User: The target is the BH3125 protein from Bacillales.

Target sequence: MKVSSKGEYCLRALIILAKQPERRFTVHELSKHTLVPPPYLEKLLSQLRVLSYITSKRGKGGGYQLSRDARDISMGEVIRQLEGPLAPMSCVSVTSYQSCELEQGCLLKPLWGLVRDTVANVLDQTTLADLIENKLGQRKVK

Starting minibinder: GKPSSDQDKYIEYMSPENKAEMLAIYEKYGGAKMTDEQMPKMFEQAPEKLKAAFMEASAKLEEEAQ

Predicted starting complex, target first:
């Protein structure tokens, strides 16, 4: 699993919108906060709207707004929608499984399965609300 | 890909010289065949005067929407 510029920039935009969920943001405002160039940000916002993460309104007072409760938006969902499968190998992918000729008795498949499950567990249990509340960054080393 | 209607409006606010330069850069990065990986690089590596023009265009577009 690799997070592209598209994934990173989309997450930046979602975080800004989630911090003030009742406010609409213009492209200019979002570009300033995210440091994503406006023409590219337009493309990303269009994709987020198609995926139903945001809504848009034209005219005075218009802009973009988060369409779903941030507590209901998991990072695992968002990453799968933007980047595709979380699994490092297709033979352990839950969403895009592909077998291989060595799968029977494969000693590597349990390893990649553990990696996939660990990544999926972290991402699926982390919501957009968790990010804006900085819960992950506030953890202390015991 | 080629600038869509969502992106075309930024180009419309550019001077003819900046518009021509941006179109040349767009074609250099593949034009209509541009990949999703190439597109952010094109905008990030654009000359600073074009980046400033994008921000100016976004501010003007916001003002017109008010």
């Amino acid at each position: 699993m690799k997070v592209s510029s598209k994934g990173e920039y989309c997450l930046r935009a979602l975080i800004i919108l989630a911090k003030q969920p009742e406010r609409r943001f213009t492209v200019h405002e979002l570009s300033k906060h995210t440091l994503v160039p406006p023409p590219y940000l337009e493309k990303l916002l269009s994709q987020l709207r198609v995926l139903s993460y945001i809504t848009s309104k034209r005219g005075k007072g218009g802009g973009y707004q988060l369409s779903r409760d941030a507590r209901d938006i998991s990072m695992g969902e968002v990453i799968r929608q933007l980047e595709g499968p979380l699994a490092p190998m297709s033979c352990v992918s839950v969403t895009s499984y592909q077998s291989c000729e060595l799968e029977q008795g494969c000693l590597l498949k349990p390893l990649w399965g553990l990696v996939r499950d660990t990544v999926a567990n972290v991402l699926d249990q982390t919501t957009l609300a968790d990010l804006i509340e900085n819960k992950l960054g506030q953890r202390k080393v015991k | 890909g080629k600038p869509s209607s969502d992106q075309d409006k930024y180009i419309e606010y550019m001077s003819p010289e900046n518009k021509a330069e941006m179109l040349a850069i767009y074609e250099k990065y593949g034009g209509a065949k541009m990949t999703d990986e190439q597109m952010p690089k094109m905008f990030e590596q654009a000359p600073e005067k074009l980046k400033a023009a994008f921000m100016e265009a976004s501010a003007k577009l916001e003002e017109e929407a008010q």

All structures and effects on binding here come from computation, not experiment. What happens when the binder takes F43Y, F54M and E62K?

Advisor: The calculation strongly disfavors them. Binder Phe43 and Phe54 together cover target Pro37 through Tyr40, while Glu62 hydrogen-bonds to target Thr26. Disturbing that aromatic cover may be costly, but the variant has no reliable pose to confirm it.

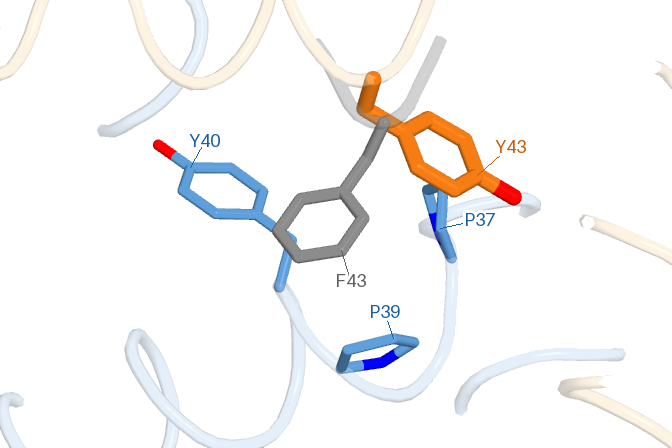
F43Y overlaid on the parent's pose, with the old side chain gray, the new one orange, and target Pro37, Pro39 and Tyr40 blue. Dashes in these pictures mark polar contacts in a single prediction; the discussion ignores those that don't recur across predictions.

User: What about P40L?

Advisor: Predicted binding is about the same, so the parent stays. In binder helix 3, proline touches target Ser5 and Tyr40. Leucine, though larger, reaches only the tyrosine.

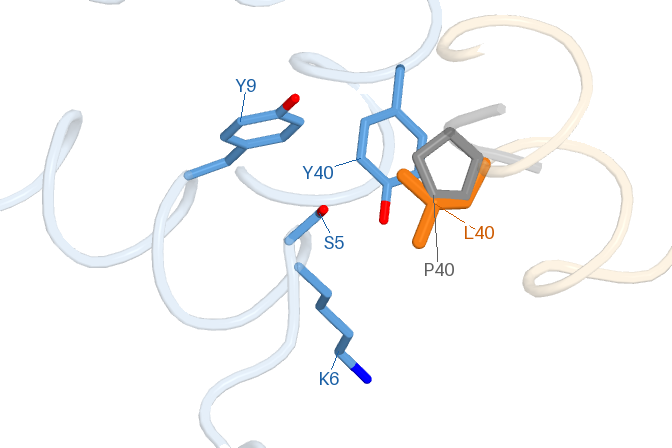
P40L beside target Ser5, Tyr9 and Tyr40.

User: And M39Y with F43R?

Advisor: Affinity is expected to fall sharply. Binder Met39 rests against target Tyr40 and Lys43, next to the patch Phe43 covers. The new contacts are uncertain, but arginine's charge probably suits that nonpolar surface poorly.

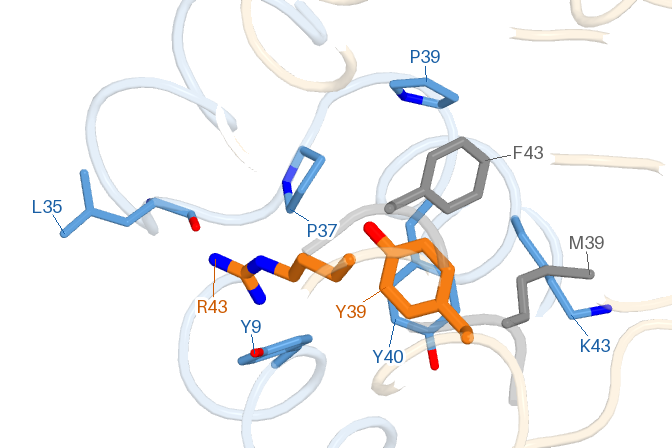
F43R and M39Y on the parent's pose, near target Pro39, Tyr40 and Lys43.

User: How do Y10A and E44L fare?

Advisor: They are predicted to weaken binding greatly. Binder Tyr10 lies against target Pro38 and Pro39 and hydrogen-bonds to target Glu42, while Glu44 bonds to target Tyr9. No dependable pose emerges, but neither new side chain can form those bonds.

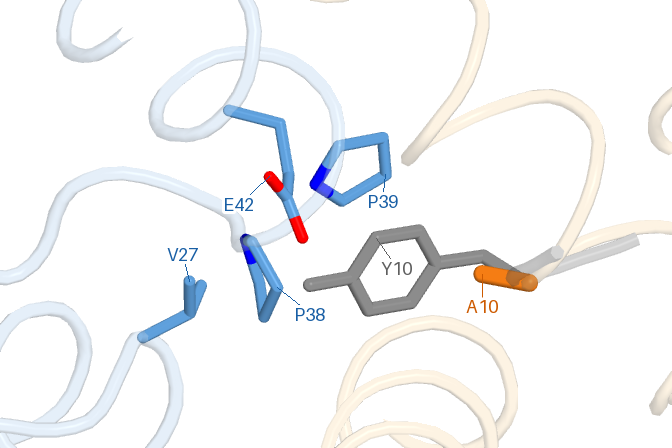
Y10A on the parent's pose, near target Pro38, Pro39 and Glu42.

User: What do K9P and A59G do?

Advisor: This pair is heavily disfavored by the calculation, and its placement is unclear. Binder Lys9 forms a salt bridge with target Glu42, and Ala59 touches target His28. The mutations remove that charge and methyl group, and may also destabilize binder helices 1 and 4.

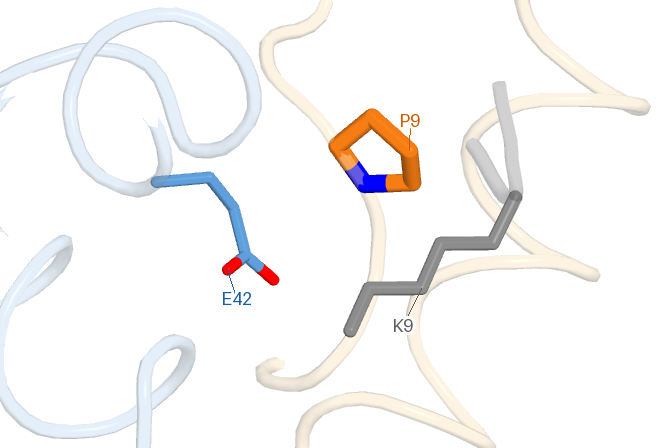
K9P on the parent's pose, near target Glu42.

User: What about P40R with A59L?

Advisor: They are predicted to strengthen binding, making this the new parent. Arginine keeps proline's contacts and adds a hydrogen bond to target Ser5. Leucine, like alanine, meets target His28. Binder Gln66 also gains a bond to the backbone of target Gly61, and neither mutation can take sole credit.

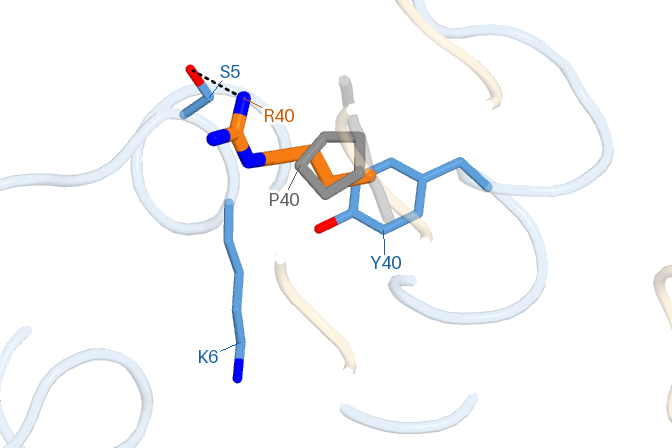
P40R beside target Ser5, Lys6 and Tyr40.

User: And K9R, L59I and E62L?

Advisor: A large loss of affinity is expected. The parent's residues meet target Glu42, His28 and Thr26, respectively. Isoleucine's branching near the backbone may suit helix 4 less well, but without a trustworthy pose the cause stays open.

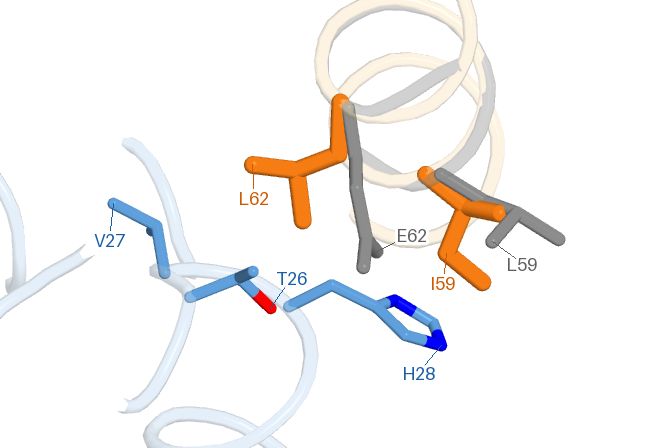
E62L and L59I on the parent's pose, near target Thr26 and His28.

User: How does the trial of E44M and M55E go?

Advisor: Binding is predicted to be much weaker, with the new contacts unresolved. Methionine is a poor substitute for Glu44 as a hydrogen-bond partner of target Tyr9. Binder Met55 nestles against target Ser31, Lys32 and Pro38, where glutamate may pay a price for shedding water.

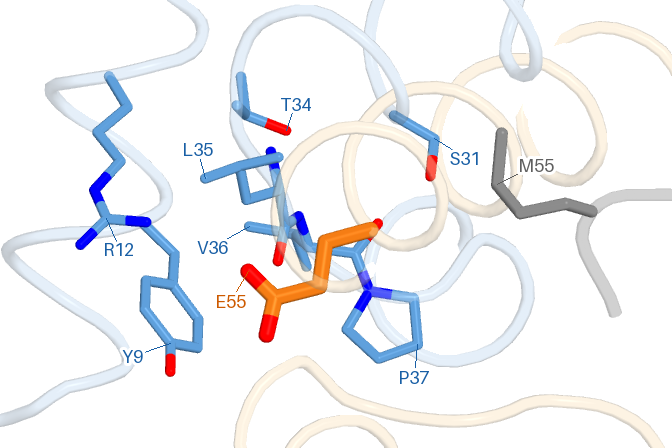
M55E on the parent's pose, near target Ser31, Val36 and Pro37.

User: What comes of M14F, R40L and E62D?

Advisor: The calculation favors them, and all three carry forward. Leu40 gives up arginine's bond to target Ser5 and sits against target Tyr9 and Tyr40. The shorter Asp62 hydrogen-bonds to target Thr26, which the parent's glutamate only touches. Binder position 14 makes no lasting contact either way, and Phe54 loses target Pro38. The new packing and bond may both help.

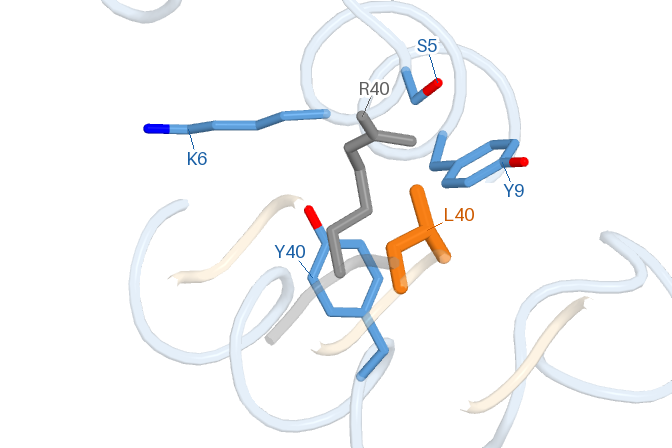
R40L beside target Ser5, Tyr9 and Tyr40.

User: And D6I with A46L?

Advisor: They are expected to enhance affinity, and both join the parent. In a binder loop, Asp6 only grazes target Pro39, whereas isoleucine settles against its nonpolar ring. That plausibly helps, though A46L, with no stable contact before or after, could act indirectly.

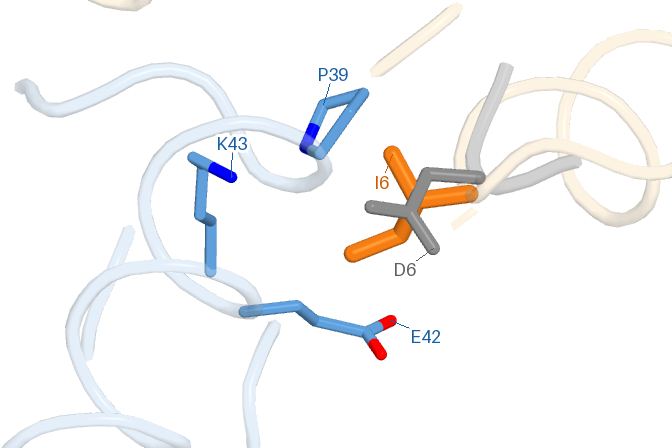
D6I beside target Pro39, Glu42 and Lys43.

User: What about D36T and S58P?

Advisor: The calculation strongly disfavors the pair and cannot place it reliably. Binder Asp36 forms a salt bridge with target Lys43, and Ser58 hydrogen-bonds to target His28. Threonine lacks the charge, while proline lacks the hydroxyl and may kink helix 4.

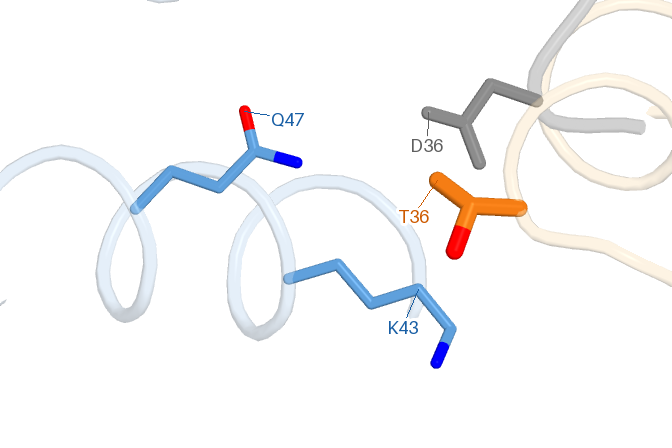
D36T beside target Lys43 and Gln47.

User: What does M34Q do?

Advisor: It is predicted to strengthen binding and is kept. Neither residue at this loop position steadily touches the target, so the effect seems indirect. Elsewhere, binder Ile6 and Met39 gain contact with target Lys43, and Gln7 with target Pro39.

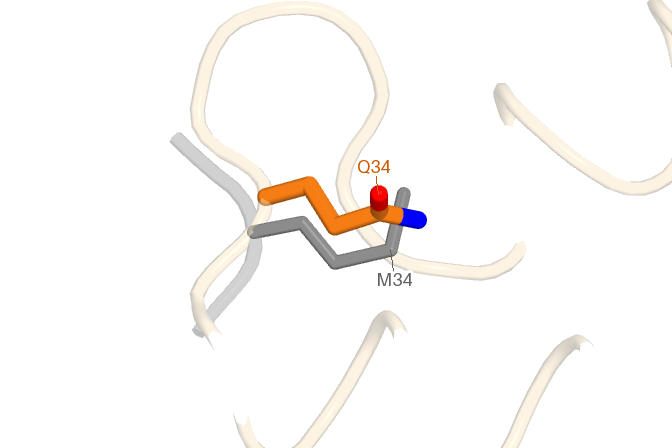
M34Q, with no target residue near enough to draw.

User: How about Q7F with E44V?

Advisor: These are expected to reduce affinity. Phenylalanine loses Gln7's contact with target Pro39, and valine merely brushes target Tyr9, where glutamate makes a hydrogen bond. Binder Ile6 also loses target Lys43. Any of these losses could matter.

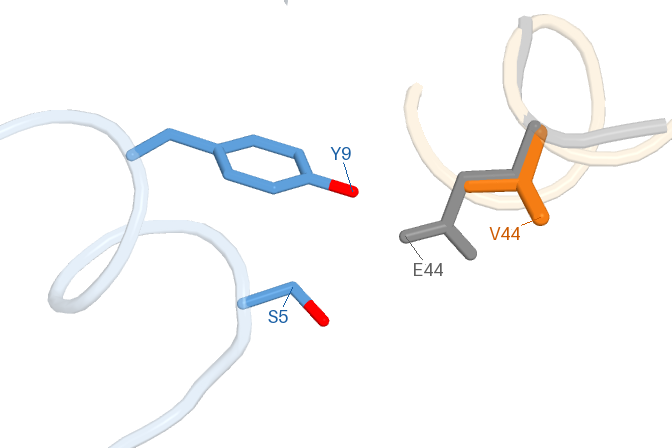
E44V beside target Ser5 and Tyr9.

User: And A32L, Q45D and E56A?

Advisor: The calculation is essentially indifferent, so the parent stands. None of these binder positions holds a contact with the target before or after.

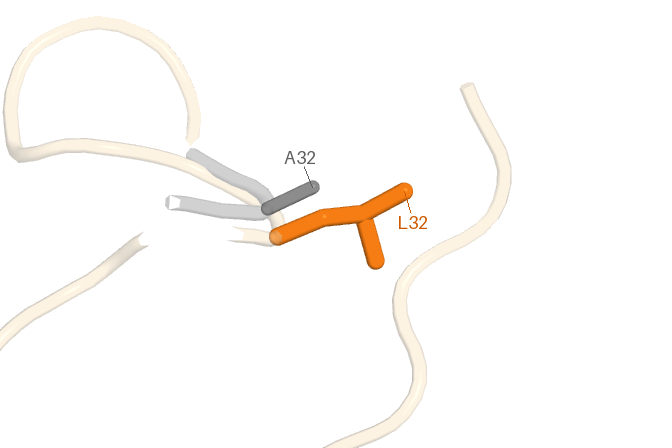
A32L, with no target residue within drawing range.

User: What happens with Y10W, E44D and F54K?

Advisor: Predicted binding weakens drastically, leaving no credible pose. Tryptophan lacks the Tyr10 hydroxyl that can bond to target Glu42, and aspartate may fall short of target Tyr9. Lysine brings charge where Phe54 covers target Pro38 and Pro39. Their effects cannot be separated.

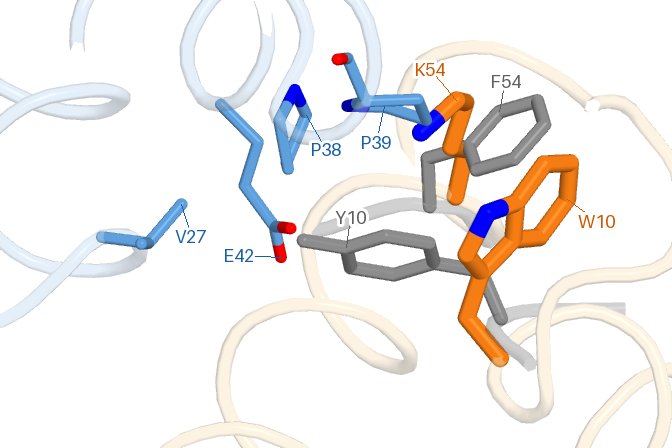
Y10W and F54K on the parent's pose, near target Pro38, Pro39 and Glu42.

User: And K9L with L40K?

Advisor: They are expected to reduce affinity greatly. Leu9 loses the salt bridge to target Glu42. Lys40 keeps target Tyr40 but drops leucine's contacts with target Ser5 and Tyr9. Binder Glu44 also loses its bond to that Tyr9, and Gln7 leaves target Pro39, so the damage appears to spread.

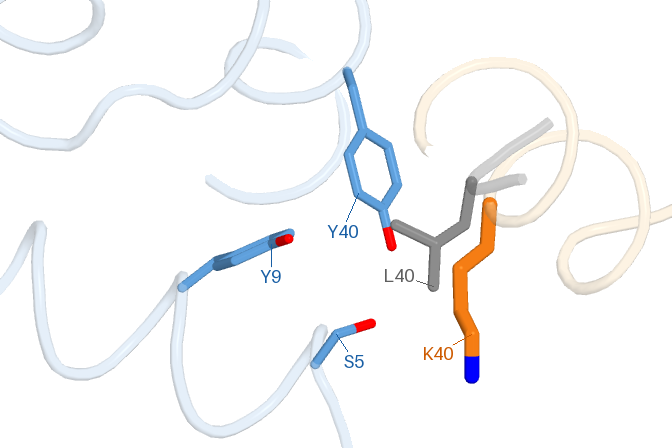
L40K beside target Ser5, Tyr9 and Tyr40.

User: What does F54N do alone?

Advisor: It is strongly disfavored by the calculation. Binder Phe54 covers target Pro38 and Pro39, and a small polar amide probably cannot replace that ring-on-ring packing, although the variant's pose is uncertain.

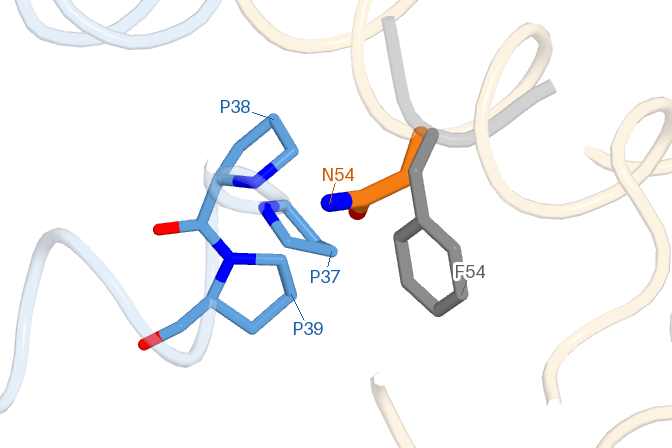
F54N on the parent's pose, near target Pro37, Pro38 and Pro39.

User: And M39E?

Advisor: Expected affinity is about unchanged, so methionine stays. Glutamate still touches target Tyr40 and turns the contact with target Lys43 into a salt bridge. However, binder Ile6 and Asp36 lose packing against that lysine, and Gln7 against target Pro39, perhaps cancelling the gain.

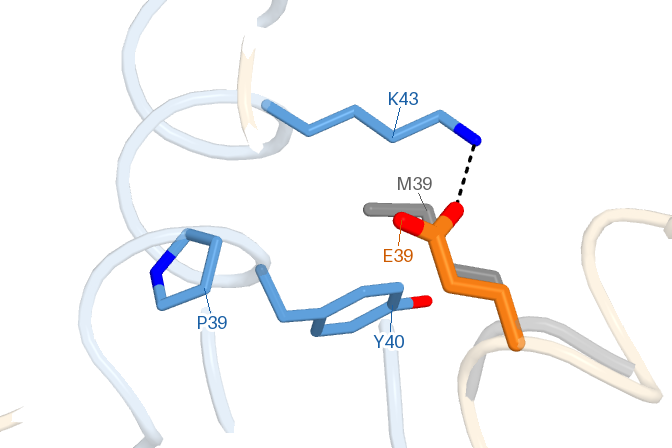
M39E beside target Pro39, Tyr40 and Lys43.

User: Which design is best overall, and what does this target want?

Advisor: The best carries D6I, M14F, M34Q, P40L, A46L, A59L and E62D, and is predicted to bind far more strongly than the start, with a confidently modelled interface.

Final sequence: GKPSSIQDKYIEYFSPENKAEMLAIYEKYGGAKQTDEQMLKMFEQLPEKLKAAFMEASLKLDEEAQ

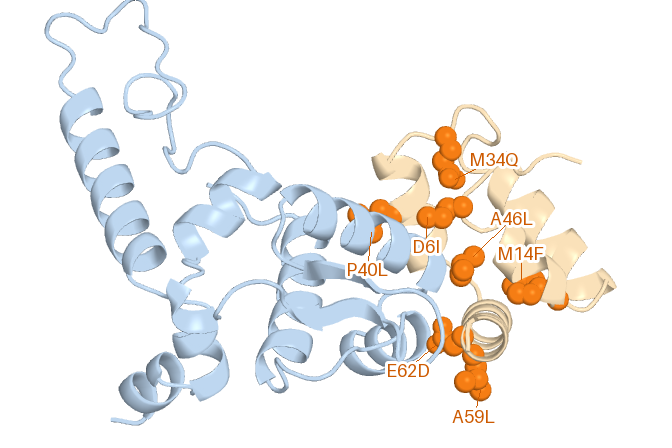
The final complex, with the target pale blue, the binder pale orange and side chains that differ from the start as orange spheres.

The predictions favor a largely nonpolar cover over target Pro37 through Tyr40: aromatic rings at binder positions 10, 43 and 54, supported by Ile6, Leu40 and Met55. The evidence is clearest for Phe54, which is tested alone. Binder position 39 tolerates glutamate, and proline does about as well as leucine at 40 in the starting design.

Around that core, they favor matched polar partners: binder Lys9 and Tyr10 for target Glu42, Asp36 for target Lys43, Glu44 for target Tyr9, Asp62 for target Thr26, and Ser58 for target His28, with binder Leu59 alongside.

They disfavor a small polar residue at binder position 54. Combined mutations also suggest avoiding charge at 43 or 55, proline at helical positions 9 or 58, and the loss of those polar pairings.